Minibinder variants against Salmonella paratyphi A MraZ

The binder covered a surface of the transcriptional regulator MraZ from Salmonella paratyphi A that was made up of several strands, neighbouring loops and parts of two helices. Nonpolar, polar and charged side chains lay close together there.

Target sequence: MFRGATLVNLDSKGRLTVPTRYREQLIESATGQMVCTIDIHRPCLLLYPLPEWEIIEQKLSRLSSMNPVERRVQRLLLGHASECQMDGAGRLLIAPVLRQHAGLTKEVMLVGQFNKFELWDETTWYQQVKEDIDAEQSATETLSERLQDLSL

Starting design, a helical minibinder of 70 residues: PPYTAEEIRALNQAKDEAMDEQNEVDDEDDLDPEERLRRLAAAEAKLAAYRRAMMSSGMSFEEFQRRVQQ

In silico complex, binder last:
Amino acid sequence: MFRGATLVNLDSKGRLTVPTRYREQLIESATGQMVCTIDIHRPCLLLYPLPEWEIIEQKLSRLSSMNPVERRVQRLLLGHASECQMDGAGRLLIAPVLRQHAGLTKEVMLVGQFNKFELWDETTWYQQVKEDIDAEQSATETLSERLQDLSL
Amino acid sequence: PPYTAEEIRALNQAKDEAMDEQNEVDDEDDLDPEERLRRLAAAEAKLAAYRRAMMSSGMSFEEFQRRVQQ
């Protein structure tokens, strides 16, 4: 279960430094094999351990090729999917097209999200956090039933 | 703001030094594995402290970056 945000380095070759606390877990659960793709809705990348990505692939394979929206989702997620192997120094190479999609520079925020990570440019991530907080402070909507059960 | 201009510059310098340390550690092929982990963990702790300080400052990230340039 991945949680929290960690500022990590992306070097000039496009290699992302994996936080030390995740390295043993990723080797044990996935042999260091990851899949990176775009987020369709946000300017970030999704980074899955390979076994978790395989679950996503099965769900994608069940979408209808006759539905234009579902076909577009398949094309975007699968078409940008890039396998990457964590190297002996604990780095992952992020493909150039993916770095361009998310506007990644040297300073990247690695955000844990249960079974996967999100990769954000640091500046973009803080802007998104500010927008989310501003939206929550302006919200007048009734909380969903699931949110009410969390007792936030 | 709860931070002076000098404190903001010091936080940003500590961030830059920790990011540079990560690069140096990852570029050293012959570094002892235990020493590699110690140096990376120390750099990660400094970056976590920077993030906590920046978030608690009451400033937006944009305002923080602007104050660093002054």

Every structure and binding effect described here was computed rather than measured, and is at best a reasonable guess. Each step made one or two replacements in the working design, meaning the best design up to that point.

Step 1. Arginine 51, in the binder's second helix, was changed to histidine. The starting design had no reliable placement on MraZ, so the arginine's contacts were unknown. With histidine in place, predicted binding rose sharply, and the variant became the working design. His51 rested against target Met109, Trp125 and Tyr126 and hydrogen-bonded to Tyr126. A compact ring probably suited this largely aromatic patch better than a long, charged chain.

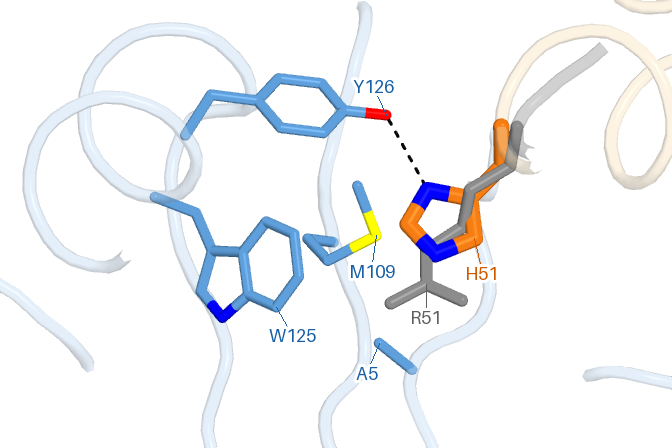
Arginine 51 to histidine, with the old side chain in gray, the new one in orange, and target Met109, Trp125 and Tyr126 in blue. The close-ups each come from a single predicted structure, whose polar contacts are dashed; some don't hold up in repeat predictions, and the text doesn't count them.

Step 2. Aspartate 26, which lay against target Arg91 from the binder's first helix, was changed to glutamate. In summary, the replacement was predicted to be about neutral, and Asp26 stayed. The longer side chain reached target Thr17, Ala89 and Arg91, with a hydrogen bond to Thr17 and a salt bridge to Arg23, while its backbone bonded to Arg91. The added contacts brought no evident benefit.

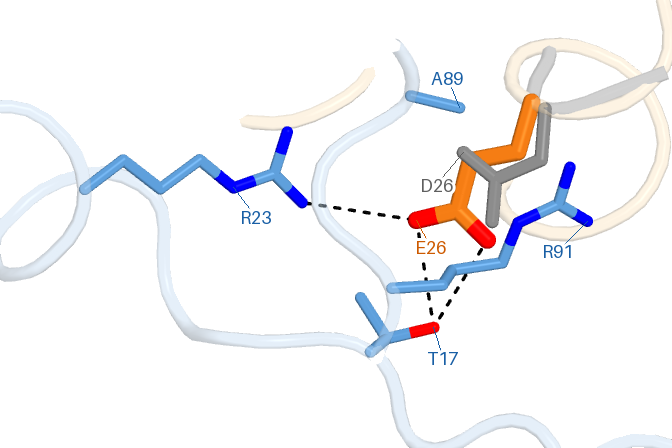
Aspartate 26 to glutamate, beside target Thr17, Arg23, Ala89 and Arg91.

Step 3. Histidine 51 was changed to serine, and phenylalanine 61 to asparagine. His51 had occupied the aromatic patch, and Phe61, in the third helix, had covered target Glu122, Thr123 and Tyr126. Applied together, the replacements yielded a far looser predicted binder, which could not be placed reliably and was dropped. Losing two rings around target Tyr126 was a plausible cause, though their shares could not be separated.

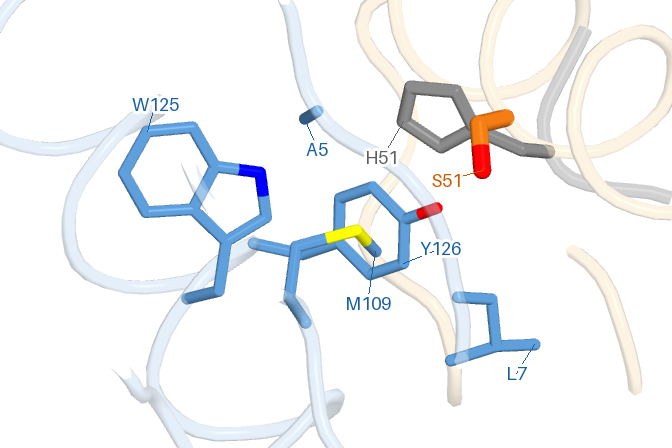
Histidine 51 to serine, beside target Met109, Trp125 and Tyr126.

Step 4. Glutamate 44, in the second helix, was changed to lysine. The glutamate had touched target Pro19 and Thr20, hydrogen-bonding to both the backbone and side chain of Thr20. The replacement greatly weakened modelled binding and was not kept. No dependable complex emerged. Thr20 sat at the start of a target helix, where exposed backbone amides generally welcome a carboxylate, so a positive charge was probably a poor match.

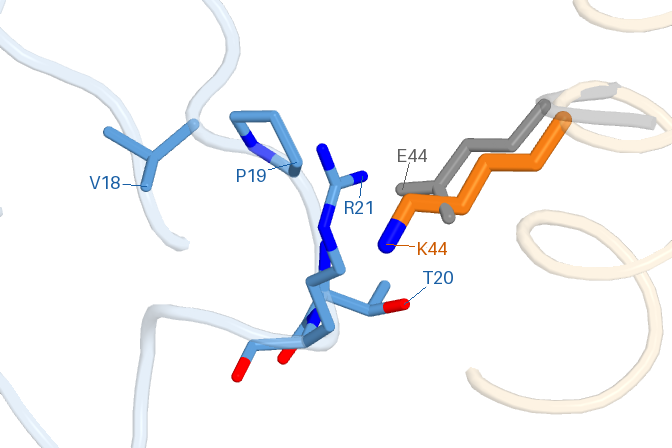
Glutamate 44 to lysine, overlaid on the earlier design's pose near target Val18, Pro19, Thr20 and Arg21.

Step 5. Histidine 51 was changed to arginine, and methionine 54 to tyrosine. Both second-helix residues had touched target Tyr126, with His51 also meeting Met109 and Trp125. Set against the working design, the variant was predicted to bind much more weakly and was discarded. Tyr54 still met Tyr126, but Arg51 only grazed target Ala5, Met109 and Tyr126. New links from binder Lys15 to target Glu122 and binder Asp26 to target Thr17 did not compensate. Given step 1, losing the histidine probably explained much of the drop.

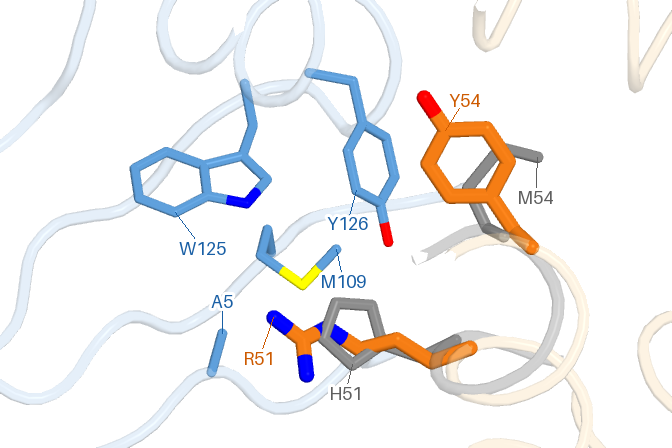
Histidine 51 to arginine and methionine 54 to tyrosine, beside target Ala5, Met109, Trp125 and Tyr126.

Step 6. Methionine 19, in the first helix, was changed to glutamine. It had stretched across target Leu7, Val8, Asn9, Lys106 and Glu107. The glutamine variant lost a great deal of predicted affinity, so Met19 stayed. The binder no longer had a well-defined position. Glutamine is similar in length, which suggested that this stretch of strands needed methionine's nonpolar character.

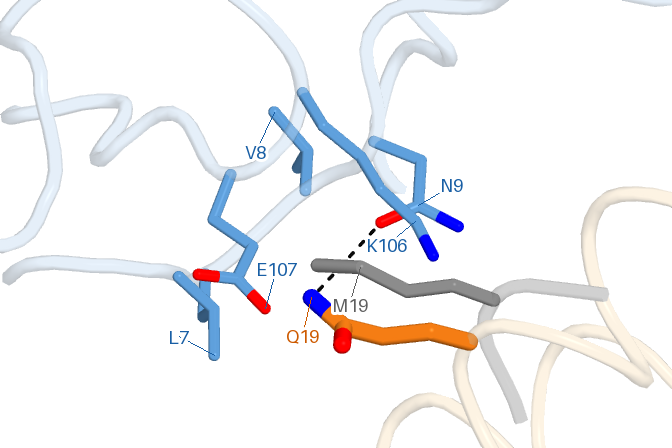
Methionine 19 to glutamine, among target Leu7, Val8, Asn9, Lys106 and Glu107.

Step 7. Asparagine 23 was changed to aspartate, and leucine 37 to alanine. Asn23, in the first helix, had hydrogen-bonded to target Asn9, while Leu37, in the second, had brushed target Thr20. With both in place, computed binding fell steeply, and neither was kept. The bound arrangement became uncertain. Aspartate lacks asparagine's hydrogen-bond donor and alanine offers less packing surface, so either could have contributed.

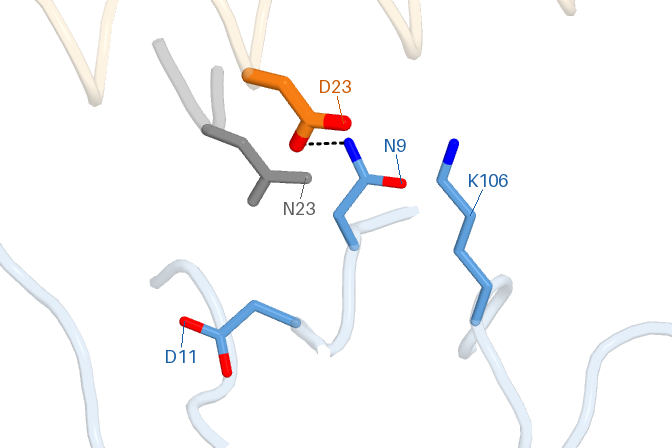
Asparagine 23 to aspartate, near target Asn9, Asp11 and Lys106.

Step 8. Leucine 40, a second-helix residue resting on target Thr20, was changed to phenylalanine. The prediction amounted to a roughly neutral change, and Leu40 stayed. The ring met target Thr17 instead. Target Lys106 switched its salt bridge from binder Asp20 to Asp16, and the backbone of binder Met19 bonded to target Asn9. Binder Leu47 and Tyr50 lost contacts with target Leu7 and Glu122, respectively. Gains and losses apparently balanced.

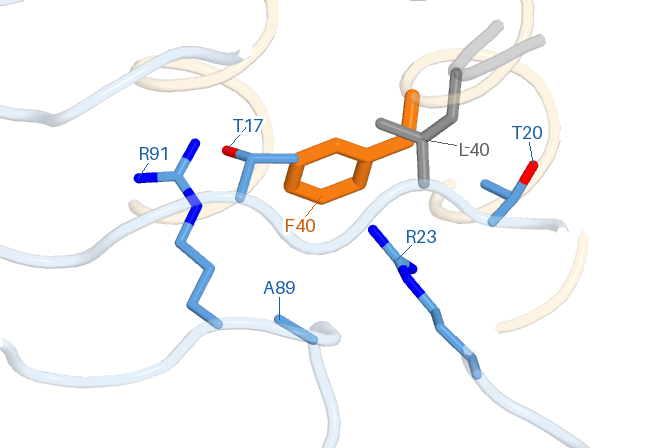
Leucine 40 to phenylalanine, near target Thr17, Thr20 and Arg23.

Step 9. Alanine 41 was changed to arginine, and tyrosine 50 to phenylalanine, both in the second helix. Ala41 had made no consistent contact, while Tyr50 had touched target Leu7 and hydrogen-bonded to Glu122. The pair yielded a tighter predicted binder, which became the working design. Arg41 skimmed target Thr20, and Phe50 remained on Leu7. Binder Lys15 moved its salt bridge from target Glu107 to Glu122, binder Ser60 reached target Lys130, and binder Glu44 left target Pro19. Removing the hydroxyl may have freed Glu122 for the lysine, but neither replacement was tested alone.

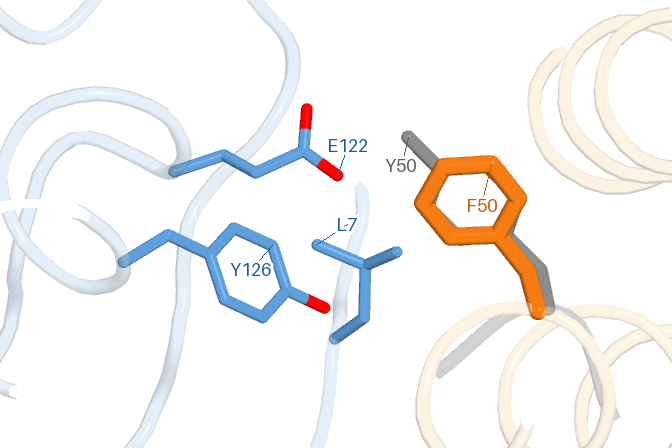
Tyrosine 50 to phenylalanine, beside target Leu7, Glu122 and Tyr126.

Step 10. Aspartate 26, which now formed a salt bridge with target Arg91, was changed to glycine. The replacement strengthened predicted binding and was carried forward. Gly26 hydrogen-bonded to Arg91 through its backbone. Meanwhile, binder Asp27 came near the similarly charged target Asp11, and binder Lys15 left target Leu7. Removing the side chain perhaps let the helix settle closer, though the contacts did not clearly explain the gain.

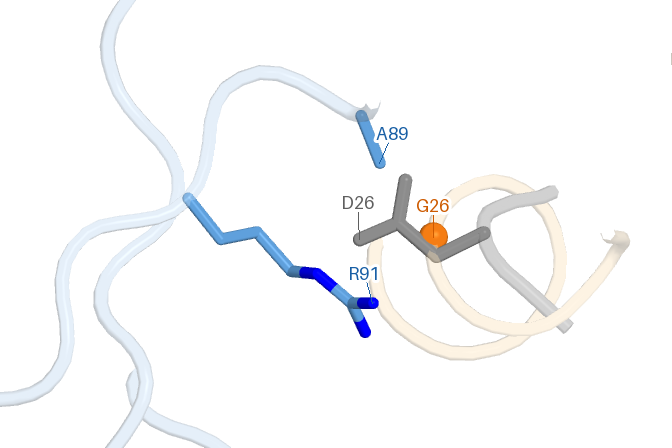
Aspartate 26 to glycine, beside target Ala89 and Arg91.

Step 11. Glutamate 44, still hydrogen-bonded to the backbone and side chain of target Thr20, was changed to tyrosine. Compared with the working design, the variant was expected to bind far more weakly and was set aside. Tyr44 lay against target Pro19 and bonded to the backbone of Val18. That bond apparently could not substitute for the carboxylate's hold on Thr20.

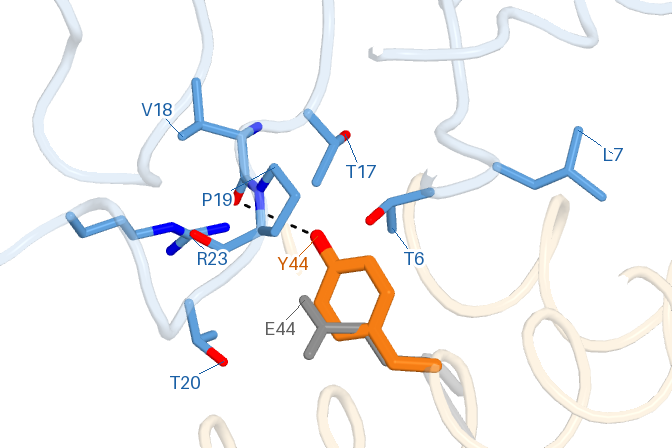
Glutamate 44 to tyrosine, near target Val18, Pro19 and Thr20.

Step 12. Glutamate 44, the partner of target Thr20, was changed to asparagine. This variant lost much of its computed affinity and was not retained. Its position on MraZ was unresolved. Although asparagine can form hydrogen bonds, it probably lacked the reach and charge needed to cap the target helix.

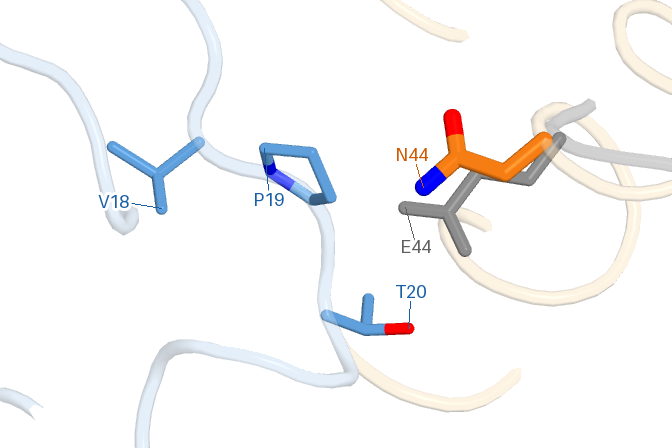
Glutamate 44 to asparagine, overlaid on the earlier design's pose near target Val18, Pro19 and Thr20.

Step 13. Glycine 26 was changed to tyrosine, and methionine 54 to tyrosine. The glycine backbone had bonded to target Arg91, and Met54 had touched target Tyr126. With both tyrosines in place, predicted binding fell sharply, and the working design stood. Tyr26 lay against target Thr17, Ala89 and Arg91, bonding to Arg23 and the Ala89 backbone, while Tyr54 stayed on Tyr126. However, binder Met19 lost target Val8, and binder Gln22 lost target Asn9. The bulk at 26 may have displaced the first helix, but Tyr54, also present in step 5, could not be excluded as a cause.

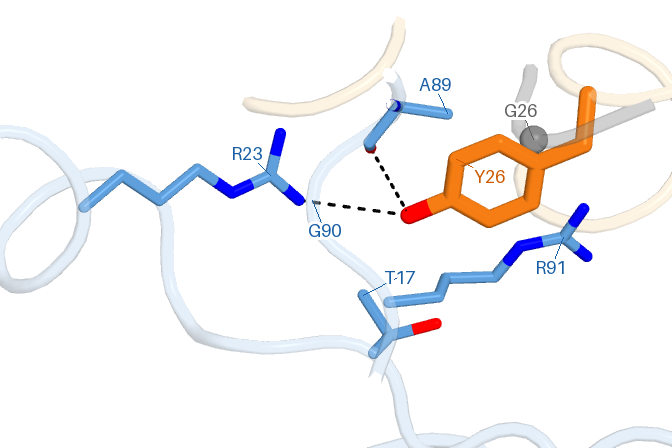
Glycine 26 to tyrosine, among target Thr17, Arg23, Ala89 and Arg91.

Step 14. Glutamate 44, with its hydrogen bonds to target Thr20, was changed to threonine. The predicted result was a large setback, and Glu44 stayed. Thr44 touched only target Pro19. Binder Leu37 also lost Thr20, although binder Lys15 regained target Leu7. A short, neutral side chain again seemed unable to reproduce the glutamate's bonds.

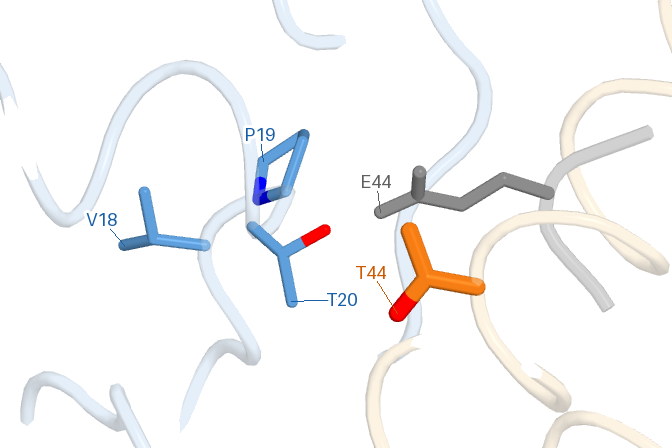
Glutamate 44 to threonine, beside target Val18, Pro19 and Thr20.

Step 15. Phenylalanine 50 was changed to aspartate, and phenylalanine 61 to asparagine. Phe50 had rested on target Leu7, and Phe61 on target Glu122, Thr123 and Tyr126. Together the replacements gave a much looser modelled binder, which was discarded. No trustworthy placement was found. Exchanging rings for small polar groups probably removed useful packing, though neither position could be singled out.

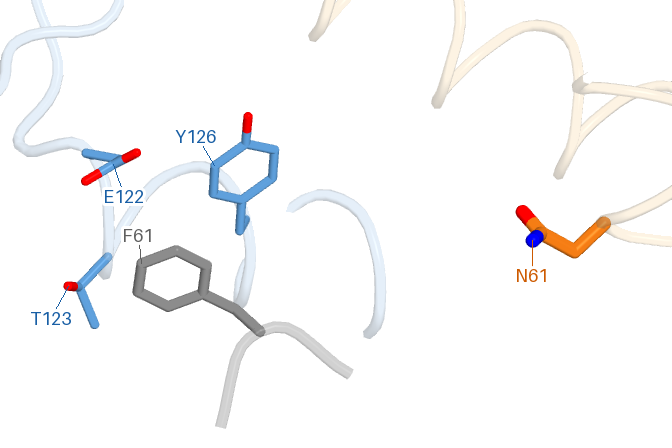
Phenylalanine 61 to asparagine, overlaid on the earlier design's pose near target Glu122, Thr123 and Tyr126.

Step 16. Lysine 15, the first-helix residue paired with target Glu122, was changed to glycine. The replacement severely weakened predicted binding and was not adopted. Gly15 made no lasting contact with MraZ. The lost salt bridge was a likely cause, and glycine in the middle of the helix may also have loosened the fold.

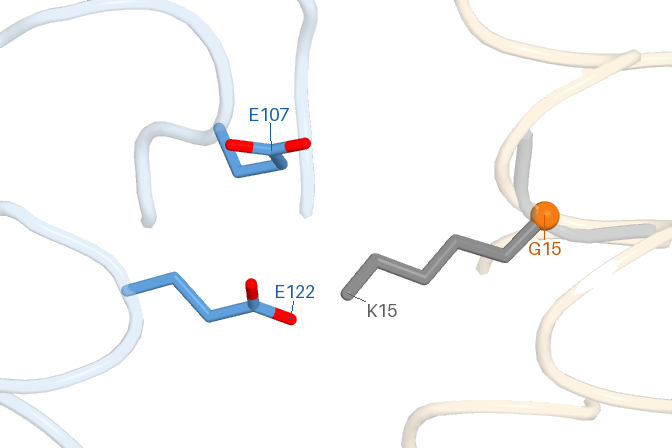
Lysine 15 to glycine, near target Glu107 and Glu122.

Step 17. Phenylalanine 50, which covered target Leu7, was changed to glutamate. Relative to the working design, the variant bound far more weakly in the prediction, and Phe50 stayed. No convincing complex formed. A carboxylate probably fitted poorly against the nonpolar leucine and may have repelled target Glu122.

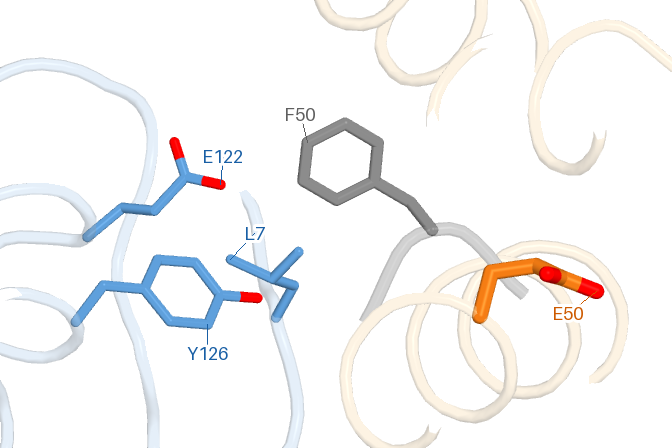
Phenylalanine 50 to glutamate, overlaid on the earlier design's pose near target Leu7, Glu122 and Tyr126.

The best design overall came from step 10. It combined aspartate 26 to glycine, alanine 41 to arginine, tyrosine 50 to phenylalanine and arginine 51 to histidine. Its interface was modelled with confidence, and its predicted binding was far better than that of the start.

Final sequence: PPYTAEEIRALNQAKDEAMDEQNEVGDEDDLDPEERLRRLRAAEAKLAAFHRAMMSSGMSFEEFQRRVQQ

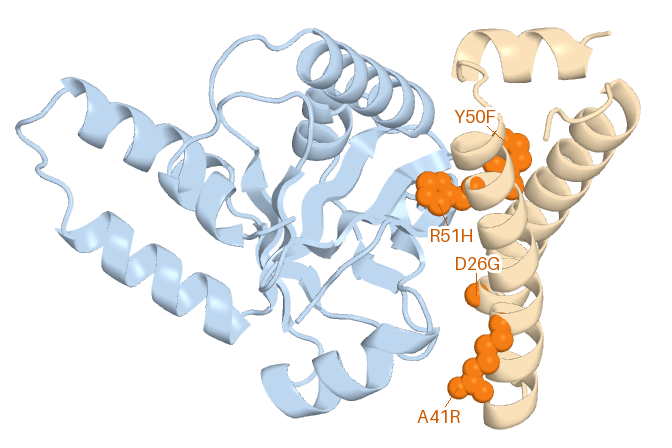
The whole final complex, with the target in pale blue, the binder in pale orange and the side chains that differ from the start as orange spheres.

The predictions favored a binder that held several parts of MraZ at once. Single replacements gave the clearest support to histidine at 51 against target Met109, Trp125 and Tyr126, a flexible nonpolar methionine at 19 across the strands, and glutamate at 44 bonded to target Thr20. They also favored a positive lysine at 15 beside target Glu122 and an aromatic ring at 50 over target Leu7. Binder Phe61, Met54 and Asn23 made plausible supporting contacts but were changed only in pairs.

Near target Arg91, glycine did best at binder position 26, while position 40 accepted either leucine or phenylalanine. The predictions argued against arginine at 51, glutamine at 19, glycine at 15, an acid at 50, and lysine, tyrosine, asparagine or threonine at 44. Larger side chains at 26 reached more of the target, but no variant carrying one was predicted to bind better than its working design.